Biochemist: Which surface of the target does the binder cover?

Structural biologist: A patch of helices, strands and loops on uS9, a protein of the small ribosomal subunit, here from Planctomycetota. The binder is an 85-residue helical miniprotein.

Biochemist: These are the starting sequences.

Target: MVAVKKDKINGDALGTGRRKSSIARVRVRAGSGKVTINRKPLEAYFVNDQDREAIVQTLESCSVREAVDVLVRVHGGGTTGQAGAVRMGLARALVSFNEEHFHTLRDGDFLTRDSRMKERKKPGLRGARRGVQFSKR

Binder: PTEQERRDEARLERAAAALDAALESSSEEEKRRLAREMEELAERVKSRKVKFQVLVLIYMLMKDAGIFSEEEIQAISAAIDRVLQ

Computed backbone of the complex, before any changes:
């Protein structure tokens, strides 16, 4: 049985993330892909594409985008700081939800404060190119 | 949840908060001290679930602090793998 840290009230997997003055408390439960931030849909709360994508990519890395529901209470700081706090709390909640997510999140660098959500800034990593980047150094 | 489980979970929350605070403003010496304290916590907790989660927090501290060697980071990663077996 994969160990899951549960909220006493709802049995949710919990994760807390902090970034500067932002604090996010993240709850993950089995569901259908609904993401709610401070009682608003994800798209209504984080209007900046980069902030929203940080959260979506974390879920997609574990292949749970449509398998879990995520509920977040976040406060303090600005929206970018809040998005960072939420992303970190989500990563911690996903590890609590299913311990196997650790390997996936580690390998994708989703367990660091400076998310690897911009993995594409190294164009030579794509299979559609040849000899674009030589990694010998 | 048992009383021991609640106590261990409270320790986990305090460790997570200490980690985040240390990454914002603590010296290199303080970050190394925190890592040692968290390793001791991981060894003392009875709950395998909490032990796993504390080890993950140590990994996150080491990856973000910028002062730990790759060998140290791999040692923690291996310890996590052993707990998951």
């Amino acid at each position: 049985m994969v160990a899951v840290k549960k909220d006493k009230i709802n049995g949710d997997a919990l994760g807390t993330g902090r970034r500067k003055s932002s604090i996010a408390r993240v709850r993950v439960r089995a569901g259908s892909g609904k993401v709610t931030i401070n009682r608003k849909p994800l798209e209504a709360y984080f209007v900046n594409d980069q902030d929203r994508e940080a959260i979506v990519q974390t879920l997609e890395s574990c292949s749970v985008r449509e398998a879990v529901d995520v509920l977040v209470r976040v406060h303090g700081g600005g929206t970018t700081g809040q998005a960072g706090a939420v992303r970190m709390g989500l990563a911690r909640a996903l590890v609590s939800f299913n311990e196997e997510h650790f390997h996936t999140l580690r390998d994708g660098d989703f367990l660091t404060r400076d998310s690897r959500m911009k993995e594409r800034k190294k164009p030579g990593l794509r299979g559609a190119r040849r000899g674009v980047q030589f990694s010998k150094r | 949840p048992t009383e021991q489980e609640r106590r261990d979970e409270a320790r986990l929350e305090r460790a997570a908060a200490a980690l985040d605070a240390a990454l914002e403003s603590s010296s290199e010496e303080e970050k190394r001290r925190l890592a040692r304290e968290m390793e001791e916590l991981a060894e003392r907790v009875k709950s395998r679930k909490v032990k796993f989660q504390v080890l993950v927090l140590i990994y996150m501290l080491m990856k973000d602090a910028g002062i730990f060697s790759e060998e140290e980071i791999q040692a923690i990663s291996a310890a996590i793998d052993r707990v998951l077996q």

What kind of evidence do we have?

Structural biologist: Every structure and binding effect here is computed, and none is measured. Each round mutates the working design, the best binder so far, and is judged against it.

Biochemist: Is the binder predicted to bind better with L84M?

Structural biologist: Yes, better. In binder helix 4, L84 lies against target E99 and H103. Methionine keeps both and reaches E100, probably because it is longer and more flexible. M84 enters the working design.

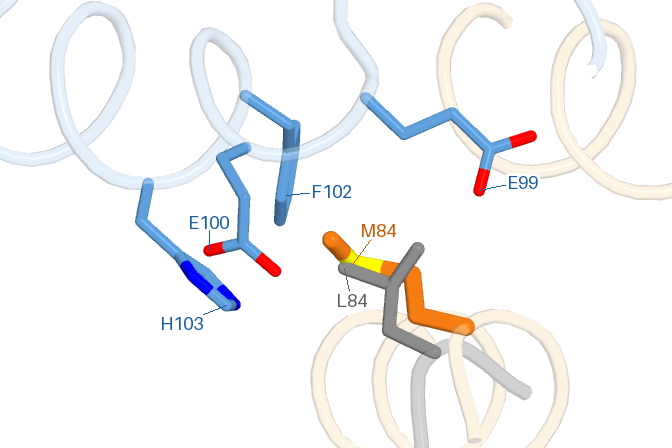
L84M near target E99, E100 and H103, with the old side chain gray, the new one orange and target residues blue. The close-ups each come from a single predicted structure, whose polar contacts are dashed; a bond that most other predictions lack is treated as absent in the text.

Biochemist: Would K49E be a step backward?

Structural biologist: Yes, predicted binding worsens. K49, in binder helix 3, only grazes target S96 and E99. Glutamate finds no lasting partner, and binder Q53 loses its hydrogen bond to target S96. Repulsion from target E99 may contribute. K49 stays.

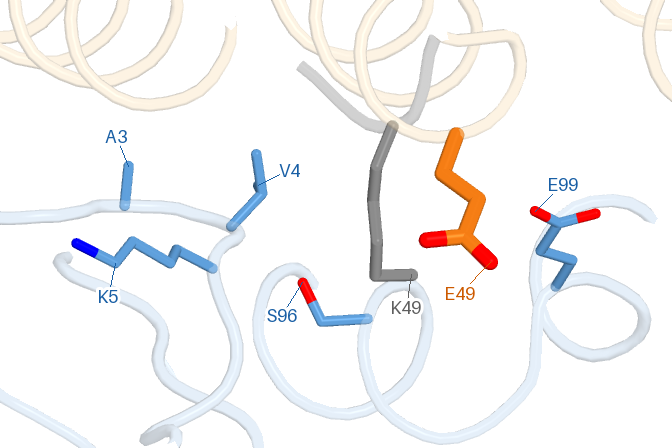
K49E with target S96 and E99.

Biochemist: Would L12F, K63R, S77T and M84L together be expected to raise or lower binding?

Structural biologist: Lower it, most likely. Binder R63 gains a salt bridge to target D109, but T77 loses serine's hydrogen bond to target R106, and L84 gives up target E100 and H103. Binder position 12 remains off the interface. Undoing the methionine plausibly contributes, and we keep none of these.

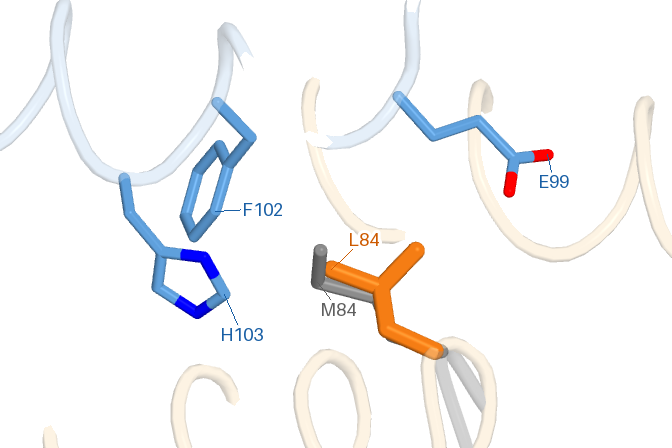
M84L near target E99 and H103, with the old binder laid onto the new pose.

Biochemist: Does predicted binding improve with Q53E, L57Q, D64E and M84Y?

Structural biologist: No, it is far worse, and the binder shifts. Its positions 53 and 57 lose target S96 and R92 respectively, while Y84 retains only target H103. Binder D64 rests against target T112 and R113 and hydrogen-bonds to the R113 backbone; the longer glutamate loses that hold. No single mutation can be blamed, and the set is dropped.

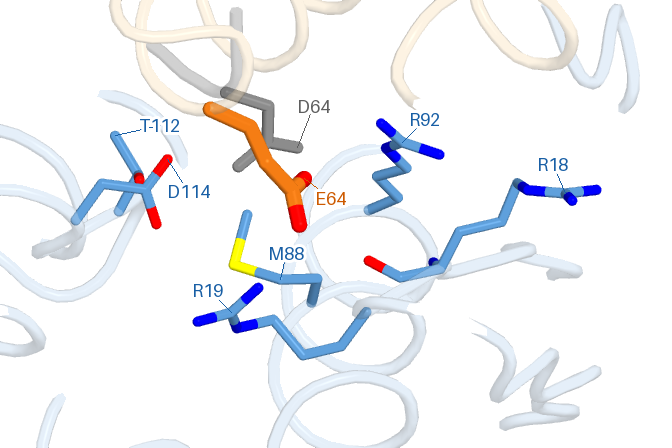
D64E with target R18, R92 and T112, the old binder superposed on the new pose.

Biochemist: Would E13H set the binder back?

Structural biologist: Yes, modelled binding worsens. E13, in binder helix 1, hydrogen-bonds to T16 on a target strand, whereas histidine merely brushes target L14. Binder L57 also loses target R92. Glutamate's reach and carboxylate seem useful here, so it stays.

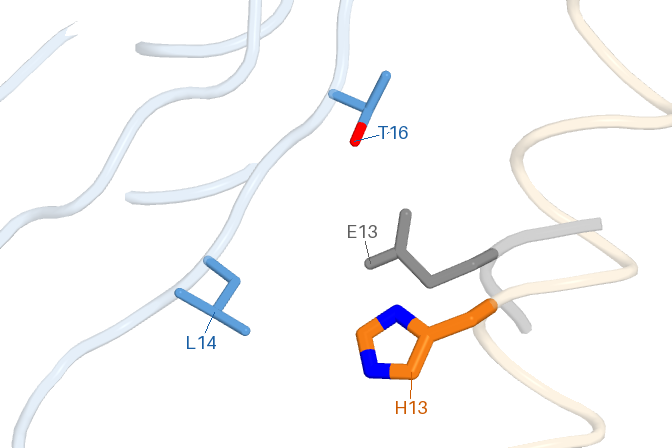
E13H beside target L14 and T16.

Biochemist: Should M84N raise or lower binding?

Structural biologist: Lower it, most likely, by the prediction. Short, polar asparagine keeps target E99 but loses E100 and H103, and the pose moves. That again suggests a long, flexible nonpolar chain suits this spot. M84 remains.

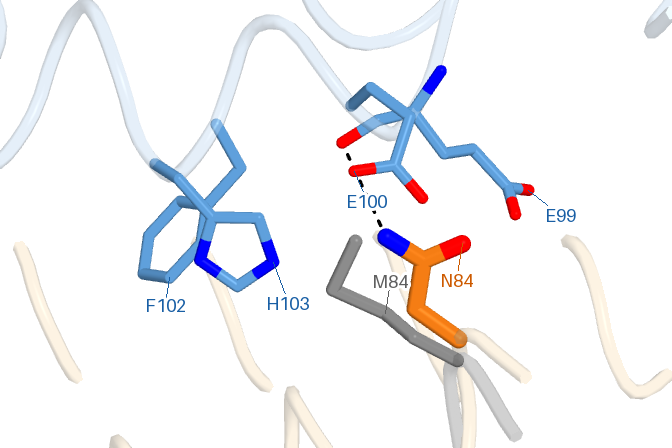
M84N with target E99, E100 and H103.

Biochemist: Is binding predicted to be better with E13Y, L19S, L23W and I80F?

Structural biologist: No, much worse, and the binder cannot be placed reliably. In the working design, its E13 bonds to target T16, L19 skims target R92, L23 meets target R113, and I80 touches target F102. Larger aromatics might crowd these sites, but there are no trustworthy new contacts to check. We discard the set.

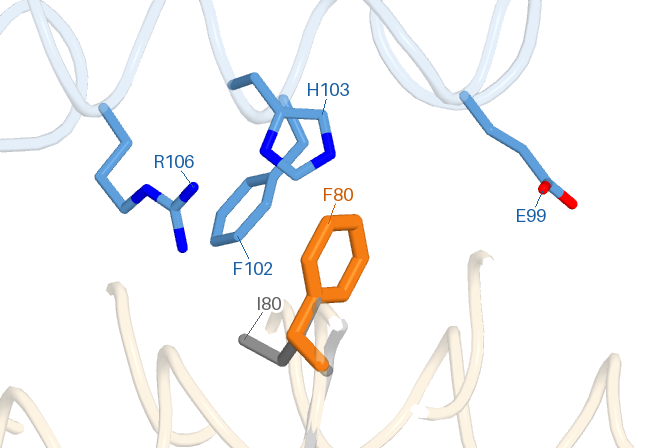
I80F near target F102, H103 and R106.

Biochemist: Would A16E with Q53M be a step backward?

Structural biologist: No, a predicted step forward. Binder A16 hardly reaches target R92; glutamate lies against it and target T16, hydrogen-bonding to the threonine's side chain and backbone. Binder M53 trades glutamine's hydrogen bond to target S96 for packing against V95 and S96. Either mutation could supply the gain, and both join the working design.

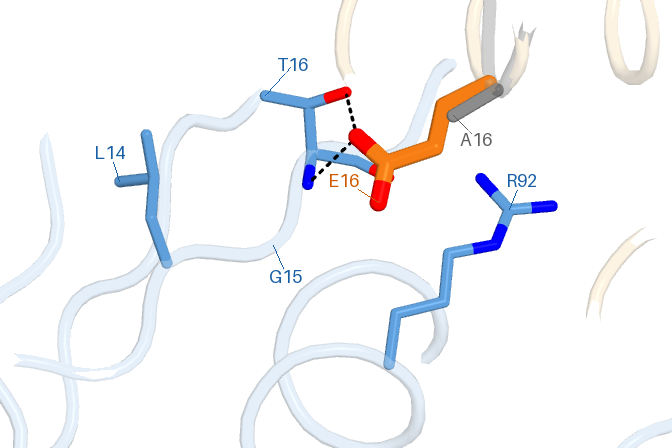
A16E with target T16 and R92, the old binder overlaid on the new pose.

Biochemist: Which way should E5I, E16Q, D20Q and V56S move binding?

Structural biologist: Sharply down in the prediction, with no dependable pose. Binder E5 has no steady partner, but E16 holds target T16, D20 pairs with target R92 and bonds to the R18 backbone, and V56 covers target V95 and F102. Neutralizing acids beside arginines and making a nonpolar contact polar could both hurt. None carries forward.

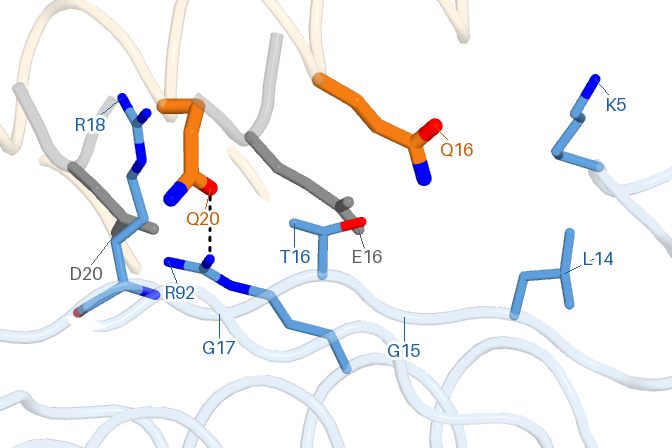
D20Q and E16Q near target T16, R18 and R92.

Biochemist: Do L23G and D81W give better predicted binding?

Structural biologist: No, far worse, and the placement is again uncertain. Glycine removes the binder side chain resting on target R113 and may loosen helix 1. Tryptophan replaces the aspartate that hydrogen-bonds to target H103. I cannot separate their effects, and neither is kept.

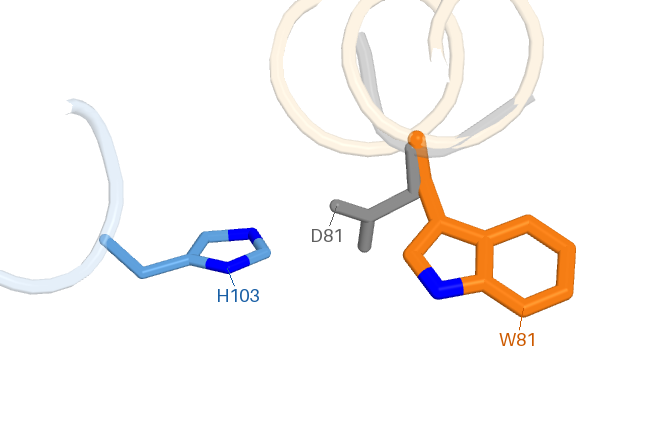
D81W near target H103, with the variant laid onto the earlier design's pose.

Biochemist: Would R36E, M38L, M60Q and S77I be a setback?

Structural biologist: No, predicted binding improves. Binder M60 sits against target M88, R92 and L111. Glutamine gives up M88 but keeps L111, and its amide allows hydrogen bonds to R92 and the L111 backbone. Binder I77 settles against target R106, which serine now only skims. Positions 36 and 38, in binder helix 2, make no steady target contact. The credit belongs to the set, which enters the working design.

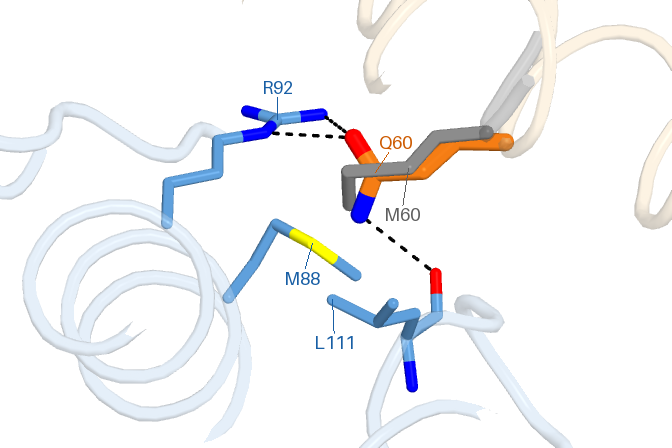
M60Q with target M88, R92 and L111.

Biochemist: Would Q60W be expected to raise or lower binding?

Structural biologist: Neither; predicted binding is about unchanged. Tryptophan loses glutamine's hydrogen bonds but spreads across target M88, A91, R92, L111 and T112. Broader packing apparently compensates. Q60 stays.

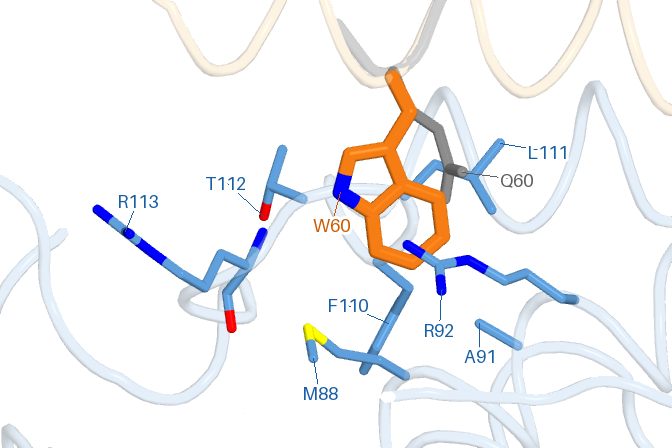
Q60W among target M88, A91, R92, L111 and T112.

Biochemist: Is the binder predicted to do better with E16A, M53Q, Q60M and M84L?

Structural biologist: No, far worse. These restore starting residues. Binder A16 loses target T16, Q53 regains its bond to target S96 but loses R92 and V95, M60 lacks glutamine's hydrogen bonds, and L84 loses target H103. This supports the current residues as a group, so they stay.

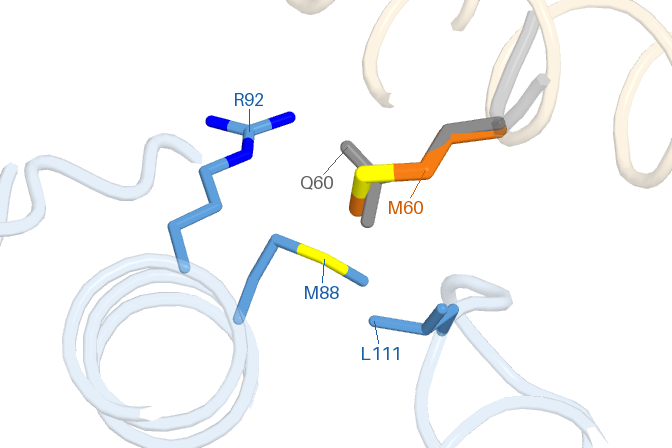
Q60M beside target M88, R92 and L111.

Biochemist: Would E16D, E24P, M53W and I77T be a step backward?

Structural biologist: Yes, a large one in the prediction, and the binder docks differently. Its D16 now pairs with target R27 and R73, and W53 lies on target I23, A24, R25 and R73. Binder P24, which may distort helix 1, loses target K20 and R113, while T77 loses target R106. The new contacts evidently don't repay the old ones, and we drop the set.

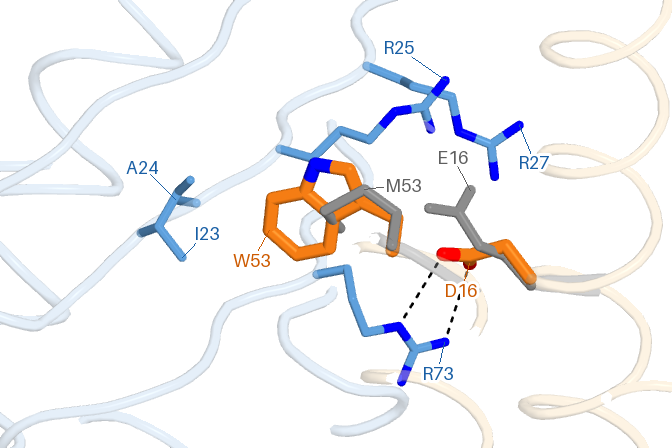
M53W and E16D with target I23, R25, R27 and R73, the old binder laid onto the new pose.

Biochemist: Should Y59V raise or lower predicted binding?

Structural biologist: Lower it, by a lot. The tyrosine in binder helix 3 spans target F102, R106 and L111, and valine holds none of them, presumably being too short. Binder E13 and E16 also lose contacts with target T16, hinting that the ring steadies the wider interface. Y59 stays.

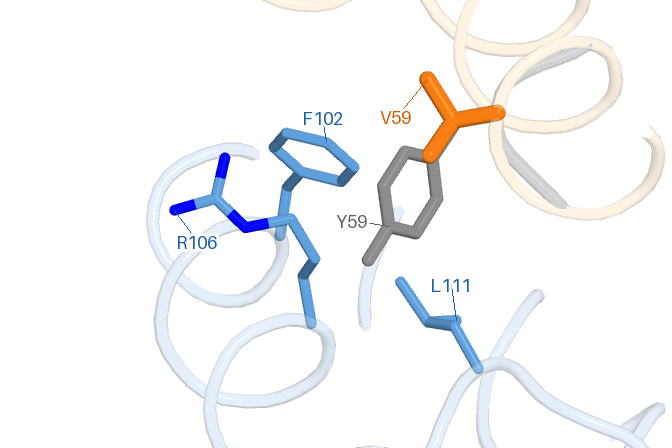
Y59V with target F102, R106 and L111.

Biochemist: Does modelled binding improve with E16A and Q60Y?

Structural biologist: No, it is much worse. Binder Y60 packs broadly and hydrogen-bonds to the backbone of target T112 and R113, but A16 loses target T16 and only grazes R18 and R92. Since another aromatic is tolerated at binder position 60, I suspect the alanine, though this pair cannot prove it. Neither is kept.

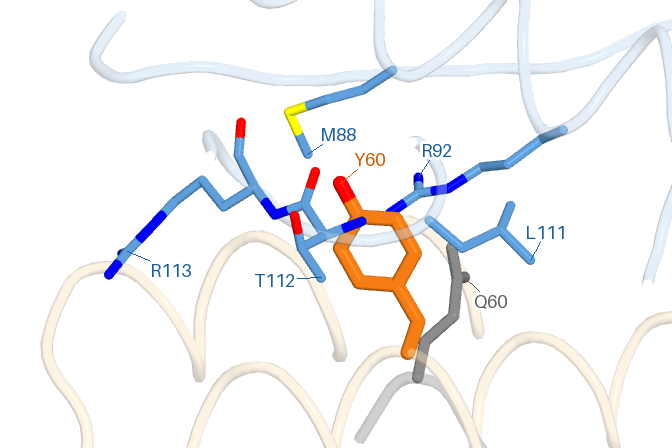
Q60Y near target M88, L111, T112 and R113.

Biochemist: Would E16S, L19Y, K49S and L57E set us back?

Structural biologist: Yes, predicted binding falls steeply and the pose shifts. Binder Y19 reaches target R113 and E57 forms a salt bridge with target R92, but binder D20 loses its own bridge to that arginine, perhaps through competition. Binder S16 and S49 lose target T16 and S96 respectively. The working design stands.

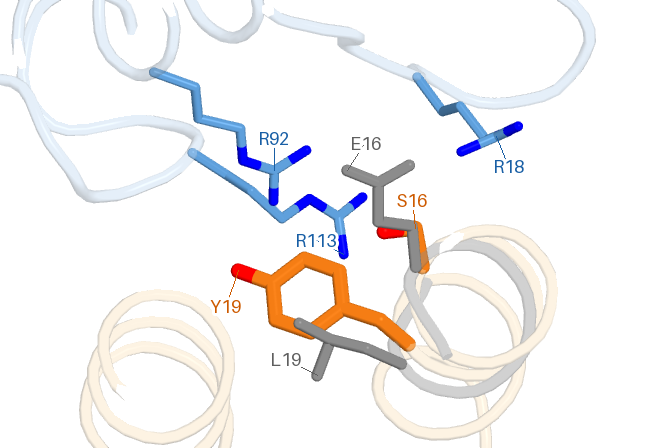
E16S and L19Y with target R18, R92 and R113, the old binder superposed on the new pose.

Biochemist: Would M53T and D64L be expected to raise or lower binding?

Structural biologist: Lower it greatly, by the prediction. The short threonine loses methionine's contacts with target R92, V95 and S96. Leucine still touches target T112 and R113, but its side chain cannot supply aspartate's hydrogen bond to the R113 backbone. Either loss could matter, and both mutations are dropped.

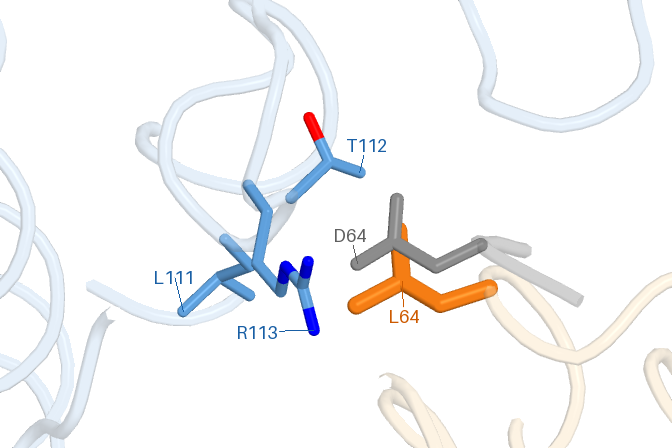
D64L beside target L111, T112 and R113.

Biochemist: Is predicted binding better with E13N and Q60G?

Structural biologist: No, far worse. Binder E13 by now lies against target T16 and forms a salt bridge with target R25; short, neutral asparagine loses the bridge and scarcely reaches T16. Glycine gives up the hydrogen bonds to target R92 and L111 and probably leaves a gap. Neither is adopted.

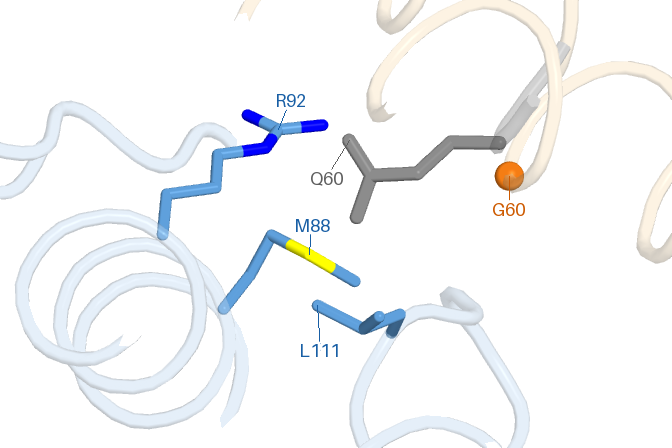
Q60G with target M88, R92 and L111.

Biochemist: Which design comes out best overall?

Structural biologist: The one carrying A16E, R36E, M38L, Q53M, M60Q, S77I and L84M. It is predicted to bind far better than the start, with a confidently modelled interface.

Final binder: PTEQERRDEARLERAEAALDAALESSSEEEKRRLAEELEELAERVKSRKVKFMVLVLIYQLMKDAGIFSEEEIQAIIAAIDRVMQ

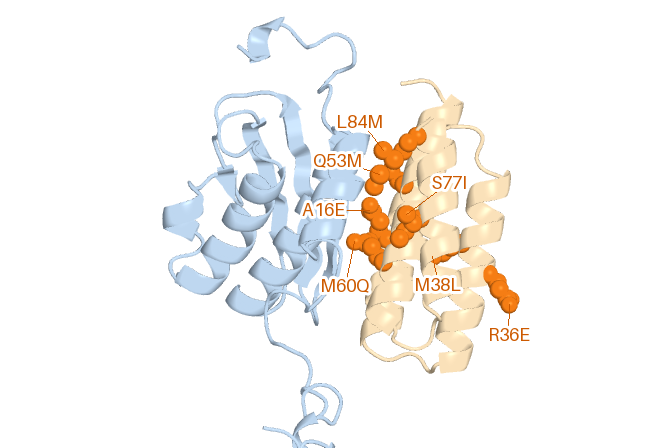
The final complex, with the target pale blue, the binder pale orange and side chains that differ from the start as orange spheres.

Biochemist: So what does this target want from a binder?

Structural biologist: The predictions favor acids at binder positions 13, 16 and 20, facing target T16, R18, R25 and R92, and aspartate at 64 for the target's R113 backbone. They favor a large ring at binder 59, across target F102, R106 and L111, and flexible methionines at 53, by target V95 and S96, and at 84, by target E99 and H103. Binder 60 can take either hydrogen-bonding glutamine or broadly packing tryptophan. Binder L23, V56, I77 and I80 add nonpolar contact, though none is tested alone.

They disfavor an acid at binder 49, near target E99, histidine at 13, and shorter side chains at 59 or 84. Trimming 16, 53 or 60 also looks costly, though that evidence comes from combined mutations. Avoid giving up established contacts just to gain a salt bridge, since several variants add one and are still predicted to bind worse.